# Engineering an antibody Fv against a YCII-related protein

The target is a bacterial YCII-related domain-containing protein.

Target sequence: MAKTLFAVLNTRGPNWDDSKPMEEQVDWRAHADFMNGLAAEGFVLLGGPFKGTRDVLLVVRAEDRQEVEARLSPDCWVVKGLLRNLRIEPWELRLGSLDP

Starting Fv: VH: QVQLQQSGAELVRAGSSVKMSCKASGYIFLLFAMNWVKQRPGQGLEWIGYIIPKYGDTSYNEKFKGKTTLTVDRSSSTAYMQLRSLTSEDAAVYFCARDPPYNTYFRDEDGNSWGQGTTLTVSS VL: DIQMTQTTSSLSASLGDRVTISCRASQDIDDYLNWYQQKPDGTVKLLIYYADDLYSGVPSRFSGSGSGTDYSLTISNLEHEDIATYFCQQVRKGKYTFGGGTKLEIK

Computed backbone of the complex, before any changes:
Amino acid sequence: MAKTLFAVLNTRGPNWDDSKPMEEQVDWRAHADFMNGLAAEGFVLLGGPFKGTRDVLLVVRAEDRQEVEARLSPDCWVVKGLLRNLRIEPWELRLGSLDP
Amino acid sequence: QVQLQQSGAELVRAGSSVKMSCKASGYIFLLFAMNWVKQRPGQGLEWIGYIIPKYGDTSYNEKFKGKTTLTVDRSSSTAYMQLRSLTSEDAAVYFCARDPPYNTYFRDEDGNSWGQGTTLTVSS
Amino acid sequence: DIQMTQTTSSLSASLGDRVTISCRASQDIDDYLNWYQQKPDGTVKLLIYYADDLYSGVPSRFSGSGSGTDYSLTISNLEHEDIATYFCQQVRKGKYTFGGGTKLEIK
Repeated sequence: MAKTLFAVLNTRGPNWDDSKPMEEQVDWRAHADFMNGLAAEGFVLLGGPFKGTRDVLLVVRAEDRQEVEARLSPDCWVVKGLLRNLRIEPWELRLGSLDP
Repeated sequence: QVQLQQSGAELVRAGSSVKMSCKASGYIFLLFAMNWVKQRPGQGLEWIGYIIPKYGDTSYNEKFKGKTTLTVDRSSSTAYMQLRSLTSEDAAVYFCARDPPYNTYFRDEDGNSWGQGTTLTVSS
Repeated sequence: DIQMTQTTSSLSASLGDRVTISCRASQDIDDYLNWYQQKPDGTVKLLIYYADDLYSGVPSRFSGSGSGTDYSLTISNLEHEDIATYFCQQVRKGKYTFGGGTKLEIK
């Protein structure tokens, strides 16, 4: 089964507290540990916010969309409404390299 | 297909308590908040609160704190609402309703995310 | 607390009409607004969530719009089955609030 790349676009969910920074949101440490674990496994390759927005881009490596959904949906921030997934798209890398 | 099946109508004496149930099927019970909603005869919808089954976290409308307790049984995918110290003001239809699928992870579901309602009648 | 106002409590329209139901929040709710339909038999269904996302199985003649504090539900090509009461709901910060509802009748 060949793994491929997916672009994942997330945004703040309905329970995000706009008065607090990311590190003060409910369960931030549990969320951070979850995401760091996915990065350590080589599932999440890149991640970060669009500067000045509520949106976050992830680049992930997976067999298909169902794997991406299964790996990301258990995140406590997703379940508790702090993050909302907008899009998951297969992504073709034409310029640059992720595995030098 | 998403389905919420609520327990049957209740006739209960003023001053006592009642516990009603909402059995979920057709989706991953742990991953969505379950809401409870009150509707008095001829009136609109009033949000009571929700519970997040995976964690047990609750949020209540302040009006219903002290009146209401929300719980779940994860093994049977069932949510419960207990109302205590019943008065005539509690006579209503009560709905359970699952949160919308805000994440695209679950957007292609069939069915209905609202239960059929449980009618509560309160006797003196 | 965020309050939700549906100023029109009752609305009459003809079959085939285009109908717009309004909903106003007491403060910005960042598009976290849902629309529900309650049929005369008491059954409730989700129509639209996050202001304009159509729930699966809901006819495409239903649409949502708006932002900030002002939101609308539009029903195009009104049908007999659309006789119902329509509720908006805000869902910010774990404290949900329904609007008072708008009853739609067909003449």

All structures and changes in binding described here are computed predictions, not measurements.

## The heavy-chain loops and CDR-L3

The first mutant is H:Y102F (H: and L: mark the binder's heavy and light chains, target residues have no prefix, and each chain is numbered sequentially). In CDR-H3, H:Y102 lies against P14 and R84, and its backbone hydrogen-bonds to R84. For binding to the target, the mutation is predicted to be about neutral. Phenylalanine keeps the backbone bond but loses the packing, which may therefore contribute little. The starting design remains the current lead.

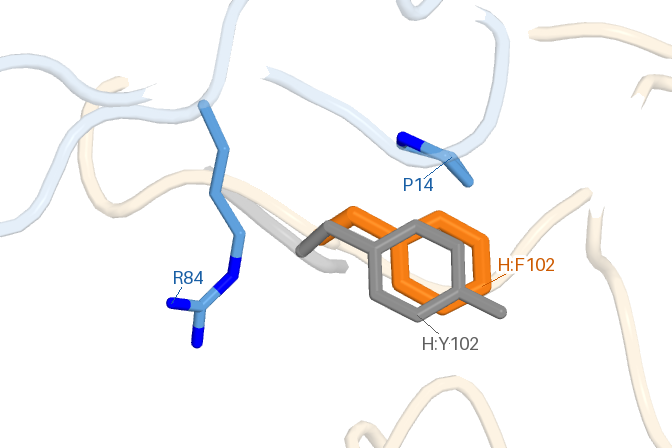
H:Y102F beside P14 and R84, with the old side chain in gray, the new one in orange and target residues in blue. These views use one predicted model apiece and draw its polar contacts as dashes; only those that persist from model to model count as bonds in the text.

The next mutant is H:K54R/L:R92M. H:K54 in CDR-H2 hydrogen-bonds to the backbone of P74, while L:R92 in CDR-L3 bonds to the backbones of P14 and W16 and forms a salt bridge with D18. The pair is predicted to weaken binding greatly and is discarded. Both new side chains only graze the target. The lost polar contacts are the likely cause, but the cost cannot be divided between the two mutations.

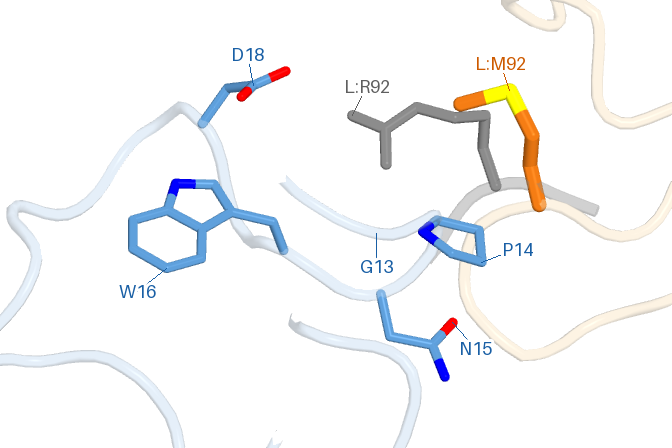
L:R92M with G13, P14, N15, W16 and D18.

H:D57P replaces a CDR-H2 aspartate that forms a salt bridge with K80. In the model it appears to impair binding severely, and it is rejected. The mutant cannot be placed reliably on the target, so its contacts are unknown. Proline removes the charge and restricts the backbone, and either could be responsible.

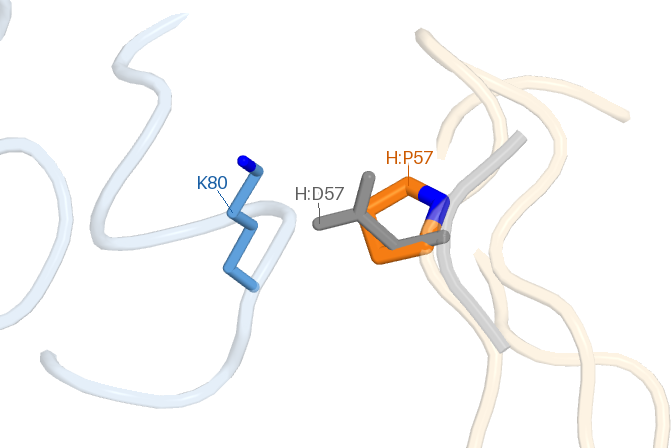
H:D57P near K80, laid onto the earlier design's pose.

H:D57E lengthens the same partner of K80 by one methylene group. For predicted binding, this mutation is roughly neutral. Glutamate retains the salt bridge and also rests against K80, suggesting that either acid can serve in this setting. The current lead keeps aspartate.

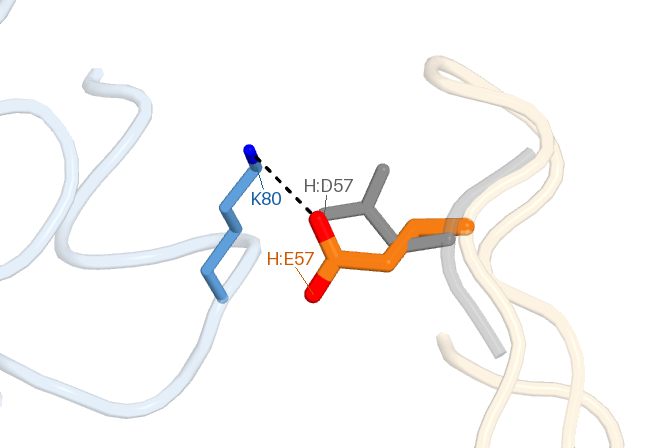
H:D57E beside K80.

## CDR-H3, CDR-H2 and CDR-L1

H:T104P/L:D30Y alters both chains. H:T104 hydrogen-bonds to N85 through its backbone and side chain and touches L86, while L:D30 in CDR-L1 forms a salt bridge with R54. Together the mutations are predicted to strengthen binding, and this mutant becomes the current lead.

H:P104 now sits against N85, and L:Y30 against D18 and R54. Nearby, H:N103 gains a hydrogen bond to the backbone of L83, although H:K54 loses its bond to P74. Proline may steady CDR-H3, and tyrosine may offer R54 a broad surface, but this mutant alone cannot assign credit to either.

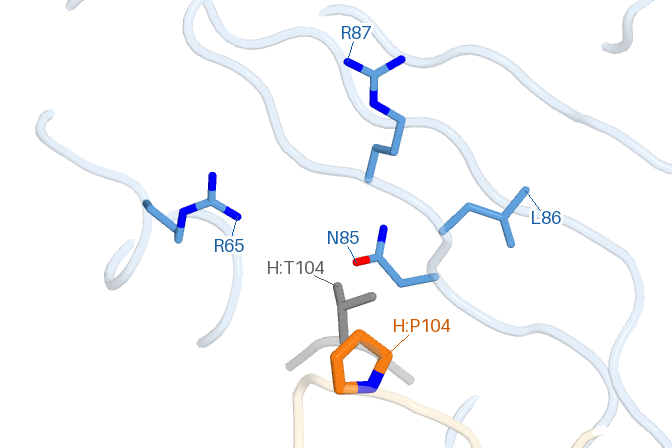
H:T104P with R65, N85, L86 and R87.

H:N103S shortens the asparagine that bonds to the backbones of L83 and N85 and contacts R84. The mutation appears to impair modelled binding greatly, so asparagine stays. Serine only brushes N85. An asparagine amide can both donate and accept hydrogen bonds along a strand, and serine is probably too short to reach the same partners.

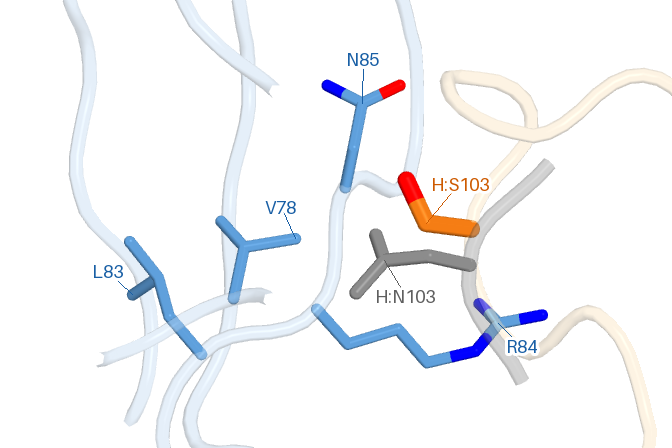
H:N103S with V78, L83, R84 and N85.

H:D57E is now made in the current lead, where H:D57 pairs with K80 and also lies near the like-charged D27. For binding to the target, it is predicted to be detrimental, and it is not kept. Glutamate has the same two neighbors, and L:K93 even gains a salt bridge with D17, so the contacts do not explain the loss. A mutation that is neutral in one background need not be neutral in another.

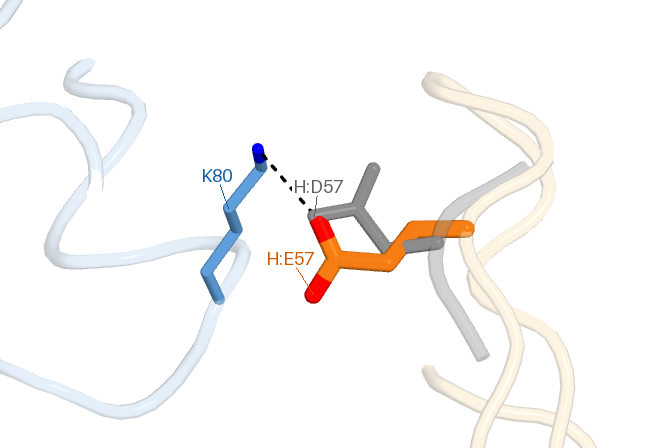
H:D57E shown with K80.

L:Y30N replaces the ring lying against D18 and R54 with a small amide. It is expected to weaken binding sharply, and tyrosine is retained. Asparagine makes only marginal contact with R54, which suggests that it cannot replace the surface the ring provides.

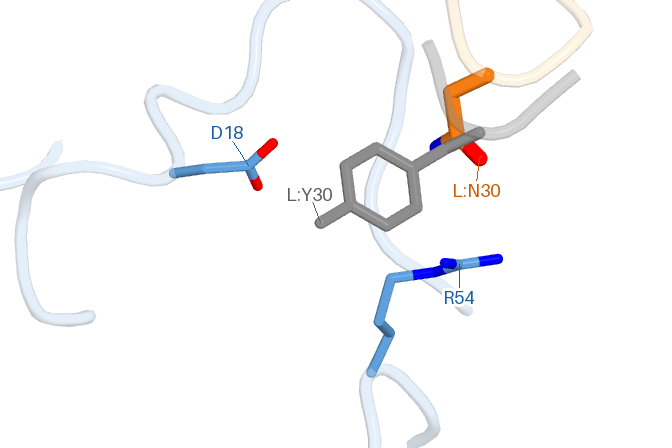
L:Y30N with D18 and R54.

## The light chain around P14, R54 and R84

L:K93G removes a CDR-L3 side chain that touches D17, at a position whose backbone hydrogen-bonds to that of P14. In the model it appears to improve binding, and the mutant becomes the current lead.

Glycine keeps the bond to P14 while other contacts shift. H:Y50 comes against N15, H:D57 adds packing with K80, and L:Y50 bonds to R84. Meanwhile, L:R92 loses its bonds to the P14 and W16 backbones, and L:G94 its bond to N15. Glycine's flexibility may let the Fv settle more comfortably, although no single contact accounts for the gain.

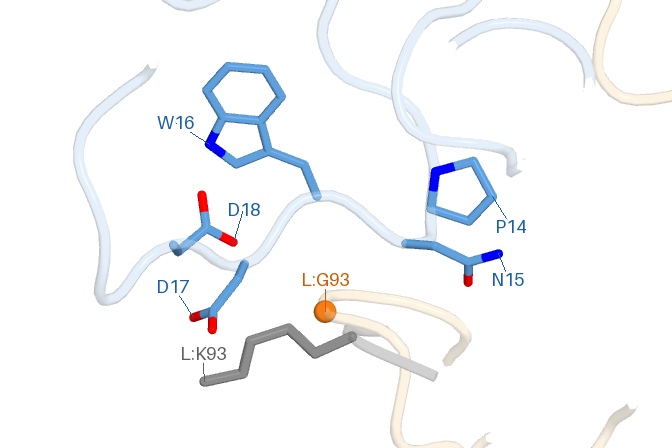
L:K93G with the target loop from P14 to D18.

L:Y50A truncates the CDR-L2 tyrosine that both lies against R84 and hydrogen-bonds to it. For binding to the target, the mutation is predicted to be beneficial, and it joins the current lead. Alanine scarcely reaches R84, but H:Y102 regains its packing there, and the resulting model has a salt bridge between L:D53 and R84. Removing the ring may give this arginine room to fit its other partners.

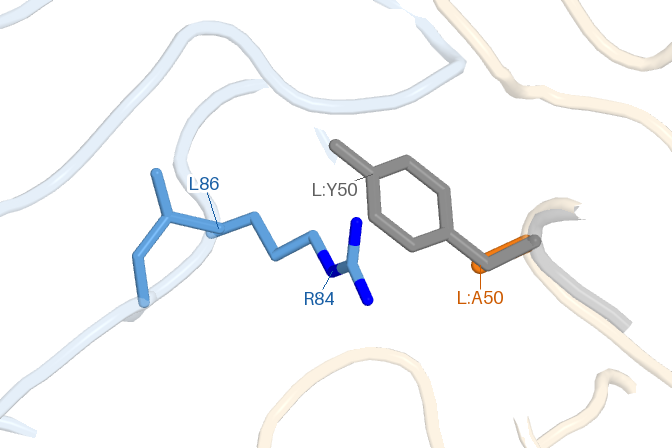
L:Y50A with R84 and L86.

L:Y32F removes the hydroxyl from a CDR-L1 tyrosine that bonds to the backbone of R12 and rests on G13, P14 and R84. It is predicted to weaken binding and is set aside. Phenylalanine still covers G13 and P14 but loses the R12 bond and the R84 contact. The hydroxyl probably helps position the ring as well as supplying a bond.

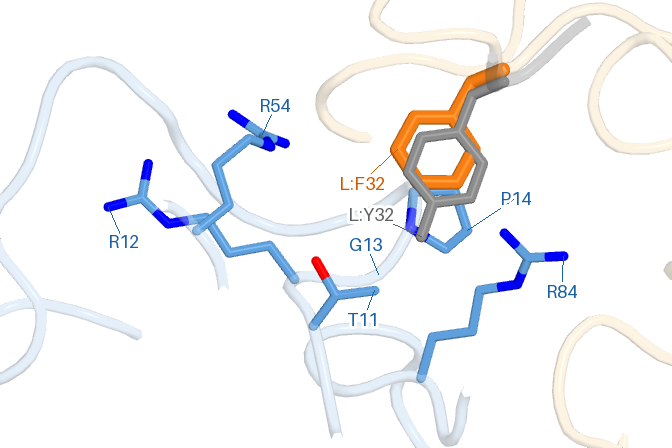
L:Y32F with R12, G13, P14 and R84.

L:Y30M exchanges the tyrosine, which in the current lead lies against R54, for a flexible hydrophobic side chain. It appears to impair computed binding severely and is rejected. Methionine still contacts R54, but L:V91 loses its packing with P14, and L:R92 loses its packing with D18 and sits near the like-charged R54. A flat, rigid ring may support the neighboring contacts in a way methionine cannot.

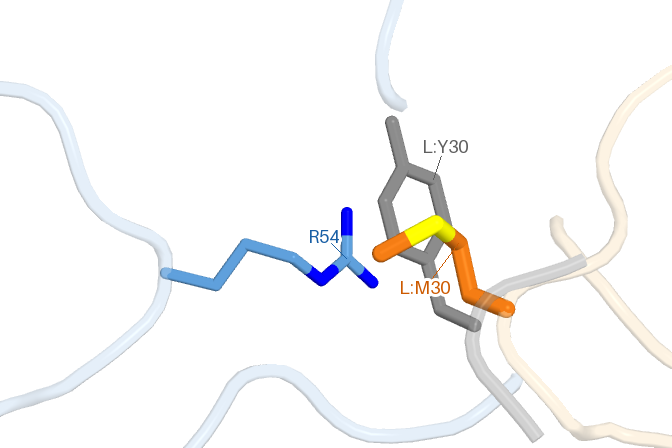
L:Y30M beside R54.

L:R92H replaces the arginine that lies along D18 and forms a salt bridge with it. For predicted binding, the mutation is about neutral, and the current lead is unchanged. Histidine hydrogen-bonds to D18, while L:V91 loses its contact with P14. A polar partner for D18 seems sufficient here, even without a salt bridge.

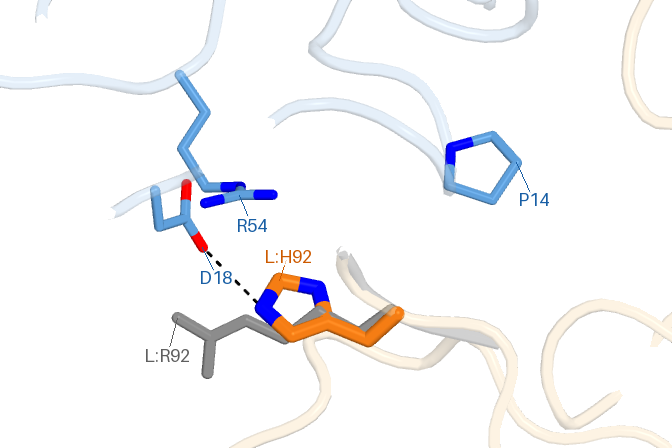
L:R92H with P14, D18 and R54.

L:Y32S keeps a hydroxyl but removes the ring that spans G13, P14 and R84 and carries that group to R12. It is predicted to weaken binding greatly and is dropped. The model finds no dependable arrangement of the complex. Serine is presumably too small either to cover this surface or to reach R12.

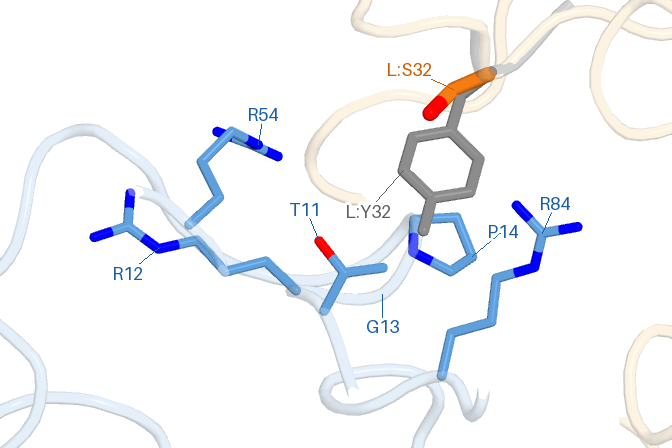
L:Y32S laid onto the earlier design's pose, with R12, G13, P14 and R84.

L:Y32D puts a carboxylate in place of the same tyrosine, next to R12 and R84. In the model it appears to impair binding severely, so tyrosine stays. The position of the Fv is again too uncertain to read contacts from. Taken together, the phenylalanine, serine and aspartate mutants suggest that ring and hydroxyl both matter, and that a charge opposite to the nearby arginines is no substitute.

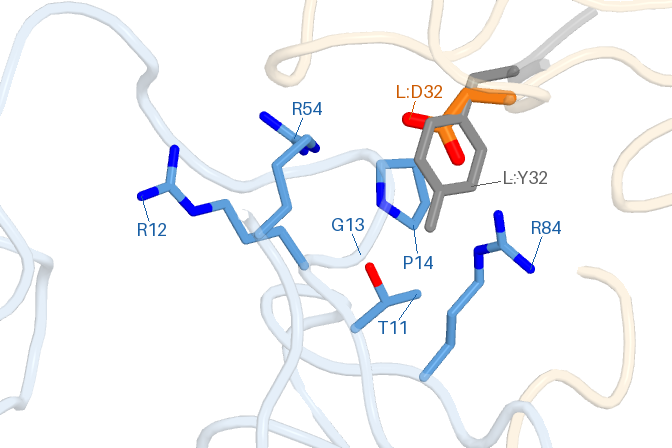
L:Y32D with R12, G13, P14, R54 and R84.

## The surfaces at V79 and R54

H:Y55M replaces a CDR-H2 tyrosine lying across the helical residues C76, V79 and K80. For binding to the target, it is predicted to be strongly detrimental, and it is not adopted. Methionine touches the same residues, but H:L31 loses contact with V79, and L:V91 with P14. The local contacts do not explain so large an effect, though the ring's shape may help seat the Fv.

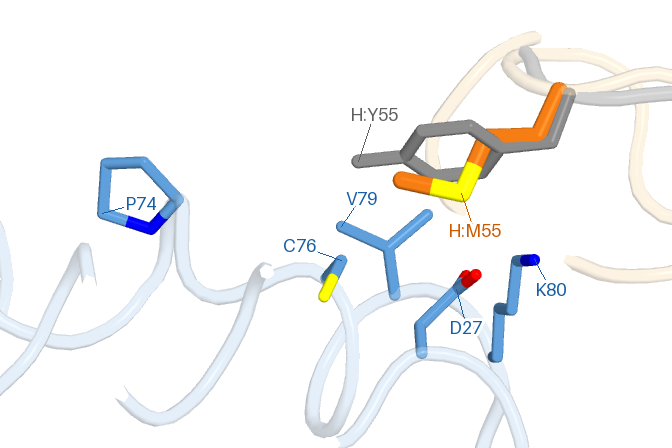
H:Y55M with D27, P74, C76, V79 and K80.

L:Y30D returns the tyrosine against R54 to the starting aspartate. It is predicted to weaken binding greatly, and the current lead stands. The salt bridge with R54 reappears, as does the bond from L:R92 to P14, but H:Y50 loses its contacts with N15, and H:K54 its contact with V79. This reversion isolates L:Y30 and supports its contribution to the earlier double mutant. As with asparagine and methionine, the missing ring is the likely cause of the loss.

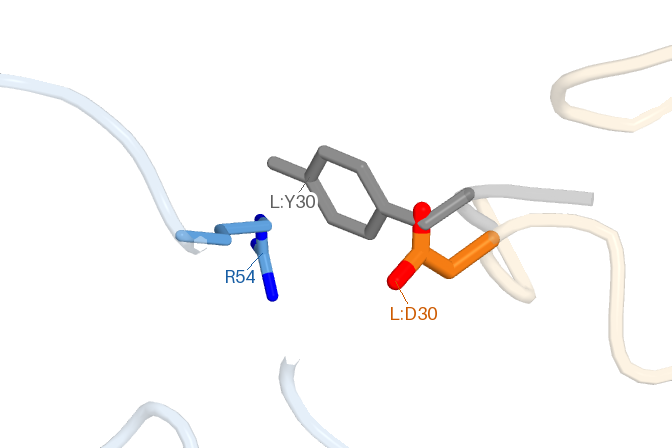
L:Y30D beside R54.

## The whole interface

The best design carries H:T104P/L:D30Y/L:Y50A/L:K93G. It is predicted to bind far better than the starting Fv, and its interface is modelled with confidence.

Final Fv: VH: QVQLQQSGAELVRAGSSVKMSCKASGYIFLLFAMNWVKQRPGQGLEWIGYIIPKYGDTSYNEKFKGKTTLTVDRSSSTAYMQLRSLTSEDAAVYFCARDPPYNPYFRDEDGNSWGQGTTLTVSS VL: DIQMTQTTSSLSASLGDRVTISCRASQDIYDYLNWYQQKPDGTVKLLIYAADDLYSGVPSRFSGSGSGTDYSLTISNLEHEDIATYFCQQVRGGKYTFGGGTKLEIK

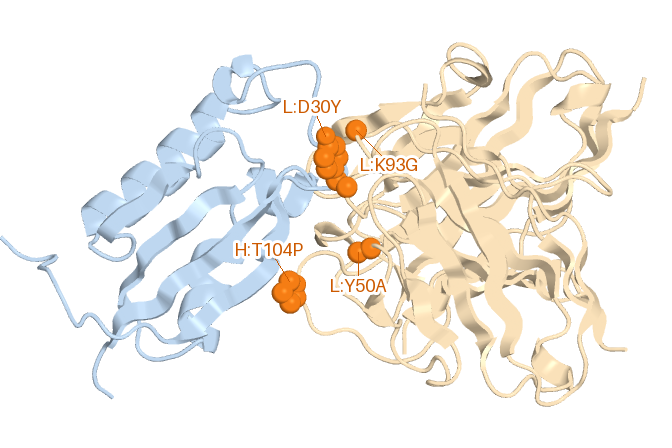
The final complex, with the target in pale blue, the binder in pale orange and side chains that differ from the start as orange spheres.

The predictions favor tyrosine at three sites: L:Y30 against R54, L:Y32 across G13, P14 and R84 with its hydroxyl reaching the R12 backbone, and H:Y55 on C76, V79 and K80. They also favor well-placed polar groups, namely the H:N103 amide along the L83 and N85 backbones and an acid, preferably aspartate, at H:57 for K80. At L:92, either arginine or histidine can partner D18.

Small residues are preferred at two positions, alanine at L:50 and glycine at L:93, even though the larger originals touch the target. Proline at H:104 is compatible with the improved interface, but its own contribution is untested.

The predictions argue against replacing the three key tyrosines with the flexible or small polar residues tried, shortening H:N103, placing proline at H:57, or making H:K54R and L:R92M together. Nor does an arginine on this target necessarily call for an acid: opposite R54, predicted binding is much better with a tyrosine ring than with a salt bridge.